# Minibinder variants against the copper chaperone PCu(A)C

The target is the copper chaperone PCu(A)C from Oceanospirillaceae.

Target sequence: MPSFSRFAAPLLASLLCVAGPALAEVTVSDAYARAVPPGQSNSAAFLVIRNDADEAVRLIDAASDSAGVVELHTHSEQDGVLKMRRIDAIEIPGRGEHSLAPGADHLMLIGLTRVLSEGDSIGLSLEFSDGQRLQLDVPVKSIMATMQGMQNGHQHHAE

Starting binder: EEEDEEDEEYEFLDALSMLYIMYKKYMKNGGDEEKIEKVEQLYRELEKTRDASDVIEFYKEFKQ

The predicted pose of the binder on its target:
């Protein structure tokens, strides 16, 4: 006797939400490298790092396929002008973010192995104090292109 | 005492950052066209000459 029962099996929407612990990790947004004229040996890169963990983490190293060395730098003002200097680490606060920006903390690309022209991309790797590593493809932008973006009233970064 | 070539390249990159900072400020202040044009002029001269002197001088006025 085939079991032609009126048994309507309940719709089992097996939405398997395996809510594993959210892995506390860093993420990057708004990354770019600065285009520079041919003949320059060095350039810089900028980005925003977000840290979703409760504890602060430090960016401690970086590298690029387009530079011999990548250094962590900051700016200070001396006699009314900006001067960059090397630093050992950049802290990203727990549950927060930190911007690497012109006039602030940034990455120096030292010993460029190719000309960095607007429209290019470079590889950039970041290493953090907790062992996390990120690999990024970073667009190259001229300072004029970034300034023209502000003229169009683009407001992703107010202030 | 560091190598002069390294200081010139850092100074050029610092000048670019100073131009960016000034441009950003003038755009926020209601788009001060005269100052924006000046910053763009300074950028073109810096790129051509690689000499940061005029950018530095204007930046000092910008700060105070």
């Amino acid at each position: 006797m085939p079991s032609f029962s009126r048994f309507a099996a309940p719709l089992l929407a097996s939405l398997l939400c395996v809510a594993g612990p959210a892995l506390a990790e860093v993420t990057v947004s708004d990354a770019y490298a600065r285009a520079v004229p041919p003949g320059q040996s060095n350039s810089a890169a900028f980005l925003v790092i977000r840290n979703d963990a409760d504890e602060a983490v430090r960016l401690i190293d970086a590298a690029s396929d387009s530079a011999g060395v990548v250094e962590l730098h900051t700016h200070s003002e001396q006699d009314g002008v900006l001067k960059m200097r090397r630093i050992d680490a950049i802290e990203i606060p727990g549950r927060g973010e930190h911007s690497l920006a012109p006039g602030a903390d940034h990455l120096m690309l030292i010993g460029l192995t190719r000309v960095l022209s607007e429209g290019d991309s470079i590889g950039l790797s970041l290493e953090f104090s907790d062992g996390q590593r990120l690999q990024l493809d970073v667009p190259v932008k001229s300072i004029m292109a970034t300034m023209q973006g502000m003229q169009n009233g683009h407001q992703h970064h107010a202030e | 005492e560091e190598e002069d070539e390294e200081d010139e390249e850092y100074e050029f990159l610092d000048a670019l950052s100073m131009l960016y900072i000034m441009y950003k400020k003038y755009m926020k202040n209601g788009g001060d066209e005269e100052k924006i044009e000046k910053v763009e002029q300074l950028y073109r001269e810096l790129e051509k000459t690689r000499d940061a002197s005029d950018v530095i001088e204007f930046y000092k006025e910008f700060k105070q």

All structures and effects on binding described here are computed, and none has been tested by experiment.

## The first helix and the target's Q40 to A44 stretch

The first variant changes E to Q at position 9 and L to M at position 13 of the binder. E9 contacts target S41 and hydrogen bonds to N42, while L13 rests against target N42, S43 and M108. Predicted affinity is about the same, so the starting design remains the current lead. Q9 bonds to the target's S41 backbone and M13 shifts toward R34 and A44, apparently an even trade.

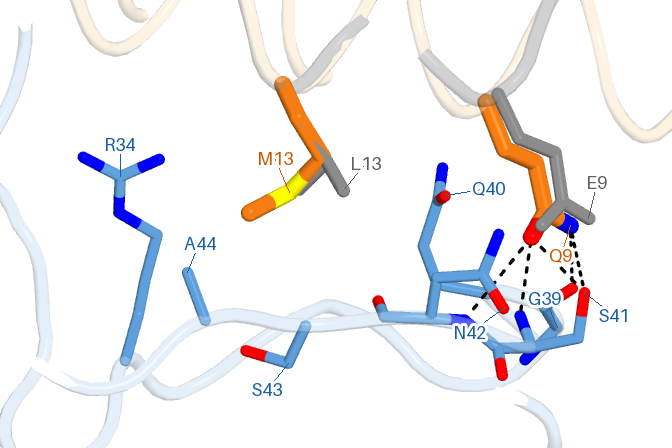
L to M at position 13 and E to Q at position 9 near target R34 and G39 to A44, with old side chains gray, new ones orange and target residues blue. Dashes in these pictures mark polar contacts in a single prediction; the text goes by what most predictions agree on, which may be fewer bonds.

Next come E to D at position 9, D to P at position 14 and Y to F at position 59. D14 hydrogen bonds to target H75 and the M84 backbone, and Y59, on the third helix, covers target G80, V81 and L82. Predicted affinity falls sharply, and no reliable bound arrangement emerges. Proline is a likely contributor, since it cannot make those bonds and strains a helix.

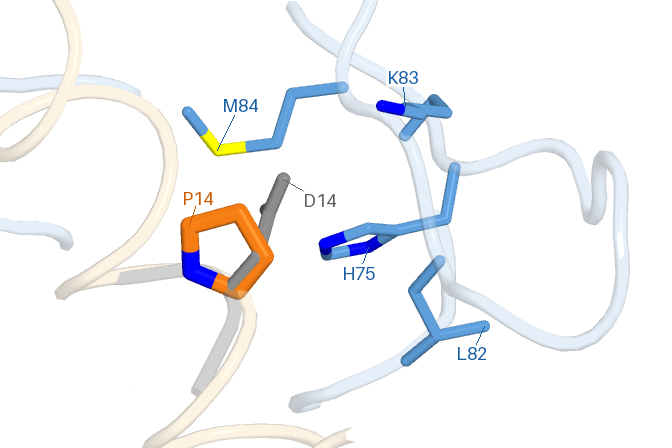
D to P at position 14 beside target H75, L82, K83 and M84.

E to Q at position 9 returns with Y to V at position 20, whose ring lies across target P102, I143 and M150. The modelled interface holds steady. Q9 bonds to target S41, and V20 keeps P102 and I143, suggesting that a small hydrophobic side chain suffices here.

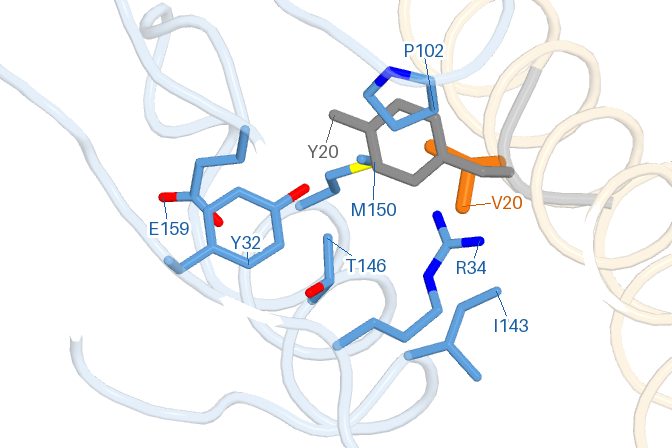
Y to V at position 20 among target P102, I143 and M150.

Another variant combines E to R at position 9 with Y to R at position 10, where the tyrosine sits against target H73, M84 and M108. The pair is computed to be unfavorable. R9 bonds to target S41, but R10 retains only M84. A flexible, charged chain probably covers this histidine and methionine patch less well than a ring.

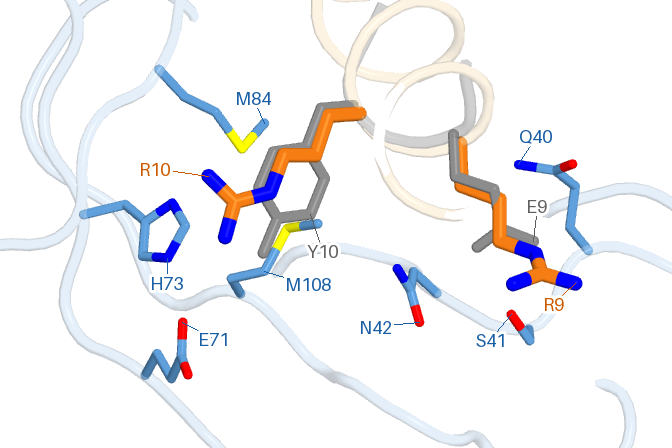
Y to R at position 10 and E to R at position 9 near target S41, H73, M84 and M108.

## Around target R34, P102 and the C-terminal helix

Three mutations come together: F to H at position 12, L to M at position 16 and S to D at position 17. On the target, F12 touches P37 and Q40, L16 touches R34 and I143, and S17 bonds to R34 beside P102. Predicted affinity decreases. The binder docks differently, with D17 forming a salt bridge to target R34 and H12 only grazing P102. Losing the phenylalanine's hold on P37 may contribute to the shift.

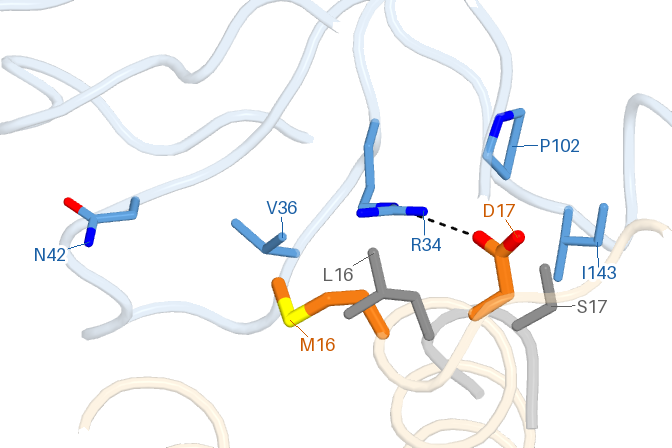
S to D at position 17 and L to M at position 16 near target R34, P102 and I143, with the old binder superposed on the new pose.

Y to W at position 23 is paired with K to M at position 60. Y23 lies along target M147 and M150 and bonds to the M147 backbone, while K60 touches target V81. The modelled interface deteriorates. Both new residues keep the nonpolar contacts, but the hydrogen bond disappears and binder Y20 and K24 lose M150. The bulkier ring may crowd the target helix.

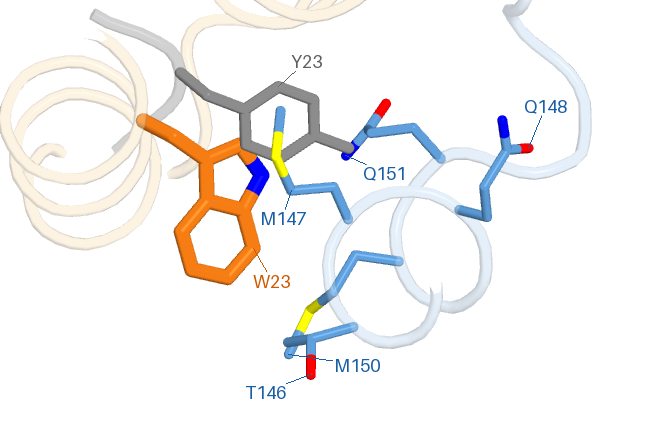
Y to W at position 23 against target M147, M150 and Q151.

The next variant has L to I at position 16, Y to L at position 20 and K to P at position 28. L16 and Y20 share target I143, while K28 has no lasting partner. Predicted affinity hardly moves. I16 keeps leucine's contacts, L20 meets target P102, T146, M147 and M150, and P28 brushes H154. Binder Y23 again loses its hydrogen bond, so that bond seems dispensable.

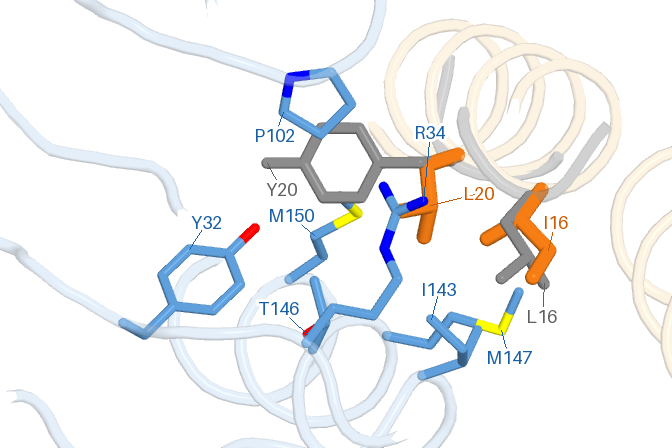
Y to L at position 20 and L to I at position 16 near target R34, P102, I143 and M150.

## The H75 to M84 strands and neighboring surface

D to Y at position 14, M to W at position 18 and K to R at position 63 all face the target's strands. D14 bonds to target H75 and M84, M18 rests on V81 and L82, and K63 forms a salt bridge with E77. The set is predicted to destabilize the complex. Y14 still bonds to M84 but loses H75, W18 scarcely reaches L82, and the salt bridge is gone. Binder I56 and Y59 also lose V81, as though the larger rings push the strand away.

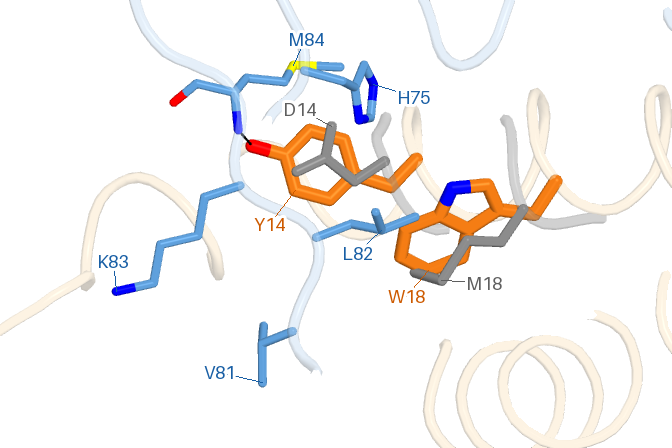
D to Y at position 14 and M to W at position 18 beside target H75 and V81 to M84.

D to I at position 14 again alters the partner of target H75, this time with I to T at position 21, which touches target L82. Predicted affinity falls steeply, and the binder cannot be placed with confidence. Isoleucine has no side-chain hydrogen bonds to offer, a plausible cause, though threonine also reduces the nonpolar surface facing L82.

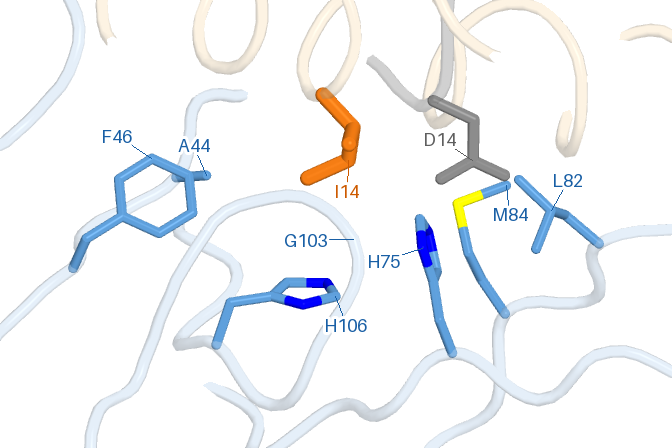
D to I at position 14 near target H75, L82 and M84.

Y to P at position 10, I to V at position 21 and Y to R at position 23 alter contacts with the target's H73 patch, L82 and C-terminal helix, respectively. The combination is computed to be unfavorable. P10 keeps only target M84, R23 keeps only M147, and V21 skims L82, P102 and G103. The lost aromatic surfaces probably account for much of the cost.

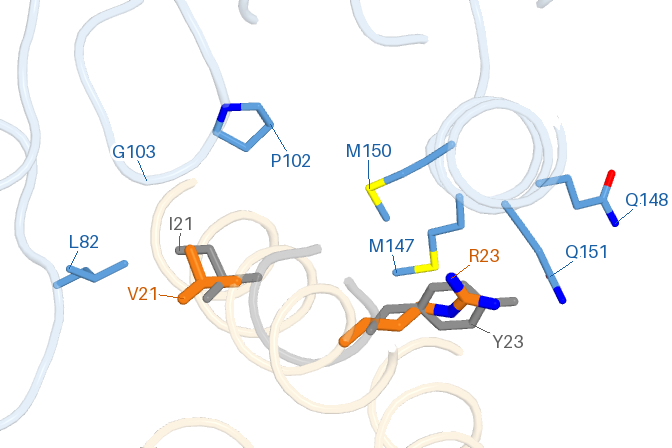
Y to R at position 23 and I to V at position 21 near target L82, P102, M147 and M150.

Another variant brings Y to K at position 10, S to D at position 17 and Y to E at position 20. Y10 covers the target's H73 patch, S17 bonds to R34, and Y20 spans P102, I143 and M150. There is no clear change in predicted affinity. K10 retains only target M84, but D17 and E20 form salt bridges with R34 and bond to the G103 backbone and Y32, respectively. These polar gains may offset the lost rings.

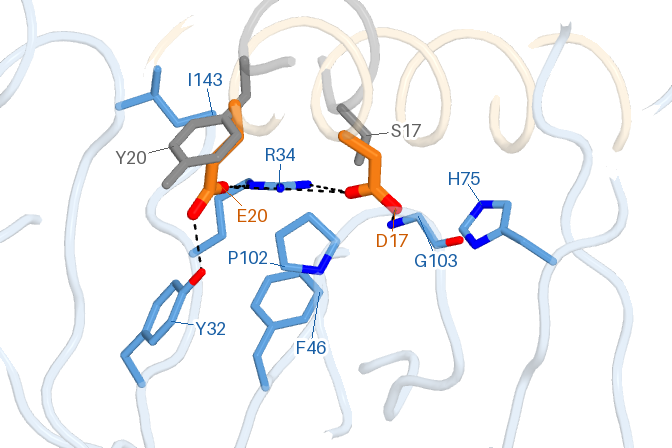
Y to E at position 20 and S to D at position 17 around target Y32, R34, P102 and G103.

Y to V at position 20 reappears with K to E at position 28 and I to Q at position 56. Y20 touches target P102, I143 and M150, I56 touches V81, and K28 has no regular contact. Predicted affinity rises, and this variant becomes the current lead. V20 keeps P102 and I143, Q56 keeps V81, and E28 stays free. The contacts do not explain the gain, and the same valine earlier appeared in a neutral variant.

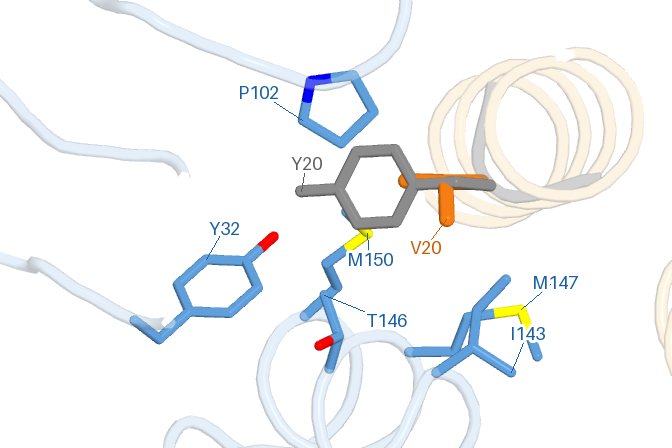
Y to V at position 20 near target P102, I143, M147 and M150.

## The P37 to A44 region and the flanking contacts

In the current lead, binder E9 bonds to target N42 and I21 lightly contacts L82, P102 and G103. The mutations are E to Q at position 9 and I to V at position 21. The modelled interface improves, and both are carried forward. Q9 and V21 repeat the old contacts, leaving the reason unclear. Neither came with a gain in earlier combinations, so context may matter.

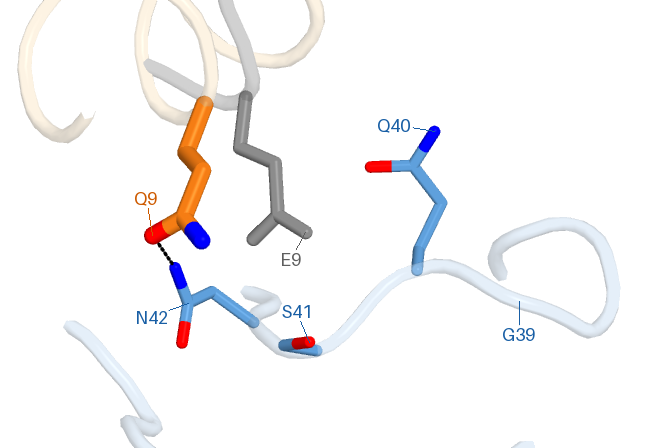
E to Q at position 9 beside target G39, Q40, S41 and N42.

Q to A at position 9, D to T at position 14 and G to E at position 30 follow. Q9 bonds to target N42, D14 bonds to H75 and M84, and G30 grazes H154. Predicted affinity decreases. A9 and T14 make none of those bonds, E30 finds no partner, and binder M18, Q56 and Y59 all lose target V81. This suggests that aspartate helps hold the strand against the binder.

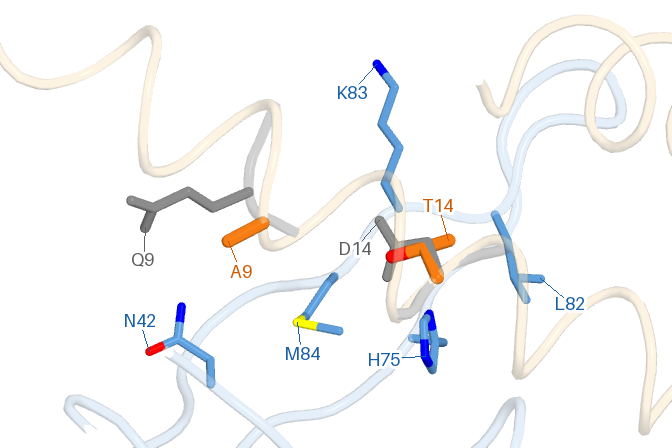
D to T at position 14 and Q to A at position 9 near target N42, H75, L82 and M84.

The next variant carries L to F at position 13, R to E at position 50 and K to Q at position 60. L13 touches target N42, S43 and M108, R50 touches P37, and K60 touches G80 and V81. The computed effect is neutral. F13 adds target V36, E50 bonds to Q40 and Q60 bonds to the D79 backbone. These sites seem tolerant, although the new contacts bring no evident benefit.

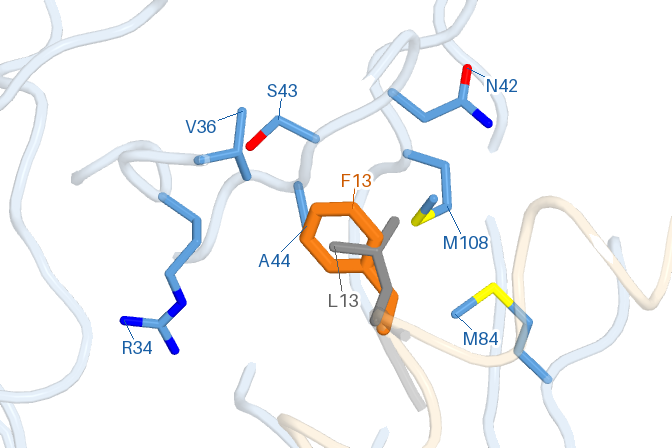
L to F at position 13 among target V36, N42, S43 and M108.

G to F at position 30, R to Y at position 50 and Y to I at position 59 replace residues near target H154, P37 and the V81–L82 pair, respectively. Together they are predicted to destabilize the complex severely. Y50 keeps P37 and F30 has no steady partner, while I59 loses V81 and L82 and just reaches G80. Loss of Y59 is a likely factor, though replacing a loop glycine could also strain the binder.

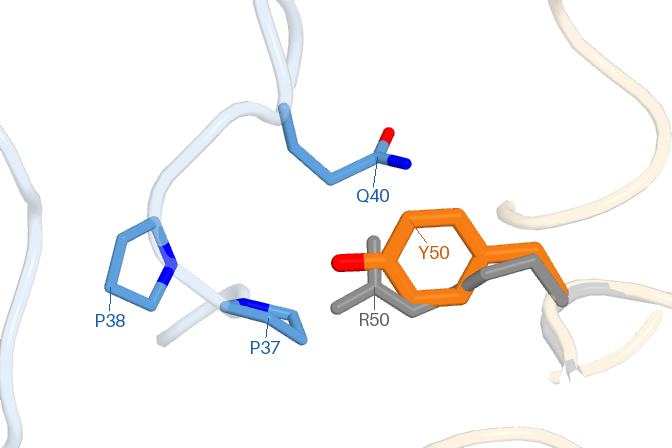
R to Y at position 50 beside target P37, P38 and Q40.

L to M at position 13 returns with E to A at position 47 and R to G at position 50. L13 meets target N42, S43 and M108, while R50 and, faintly, E47 touch P37. Predicted affinity increases, making this the current lead. M13 contacts target S43, A44 and M108, A47 still grazes P37, G50 disengages, and binder Y23 bonds to the M147 backbone again. Methionine may fit better once the side chains near P37 shrink, but no mutation is isolated.

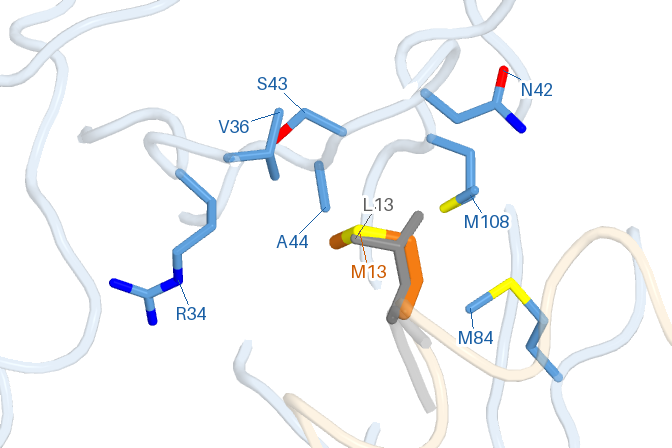
L to M at position 13 among target N42, S43, A44 and M108.

Another variant has F to L at position 12, V to N at position 21 and Y to K at position 23. F12 covers target P37 and Q40, V21 skims L82, P102 and G103, and Y23 lies along M147, M150 and Q151. The modelled interface deteriorates greatly. N21 keeps the light contacts, but L12 loses P37, K23 retains only M147, and binder K24 and M27 lose M150 and Q151, respectively. Removing both rings probably loosens two separate patches.

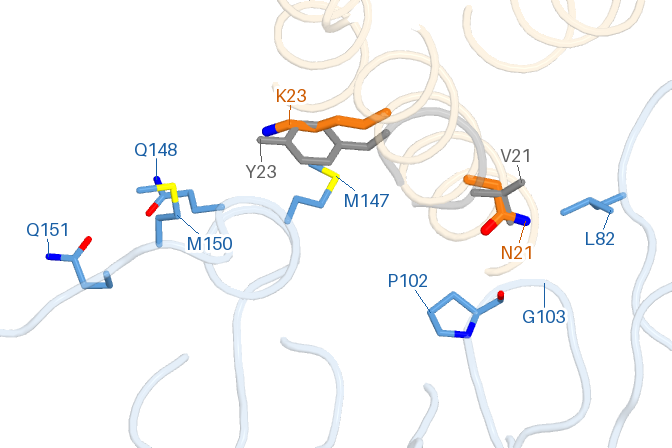
Y to K at position 23 and V to N at position 21 near target L82, P102, M147 and M150.

## The resulting design

The best design overall differs from the start by Q9, M13, V20, V21, E28, A47, G50 and Q56. Its predicted affinity is far higher, and its interface is modelled with confidence.

Final binder: EEEDEEDEQYEFMDALSMLVVMYKKYMENGGDEEKIEKVEQLYRELAKTGDASDVQEFYKEFKQ

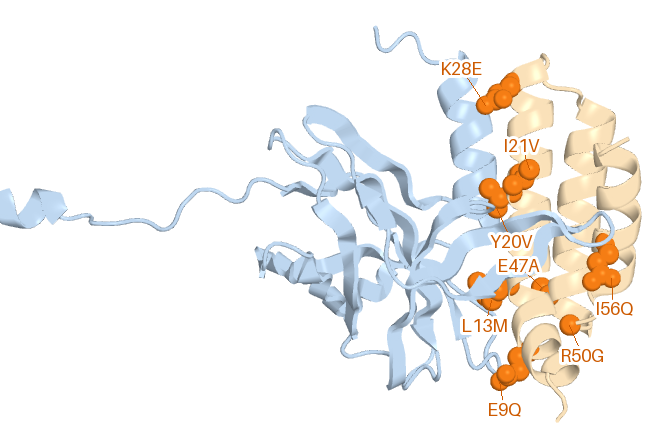
The whole final complex, with the target pale blue, the binder pale orange and side chains that differ from the start as orange spheres.

## What the target wants from a binder

The predictions favor a mostly hydrophobic first helix with aspartate at binder position 14, bonded to target H75 and the M84 backbone. Every variant replacing it fares worse, although each carries other mutations too. The same holds for binder F12 against target P37, Y23 along M147 and M150, and Y59 over G80 to L82. Binder Y10 suits the target's H73, M84 and M108 patch, and its loss is tolerated only alongside new salt bridges to R34.

Elsewhere, the models favor moderate nonpolar side chains: binder M13 near target A44 and M108, M18 against V81 and L82, and V20 against P102 and I143. Positions 13, 20 and 50 accept varied chemistry. The predictions argue against proline at positions 10 and 14, tryptophan at 18 and 23, and basic residues at 23.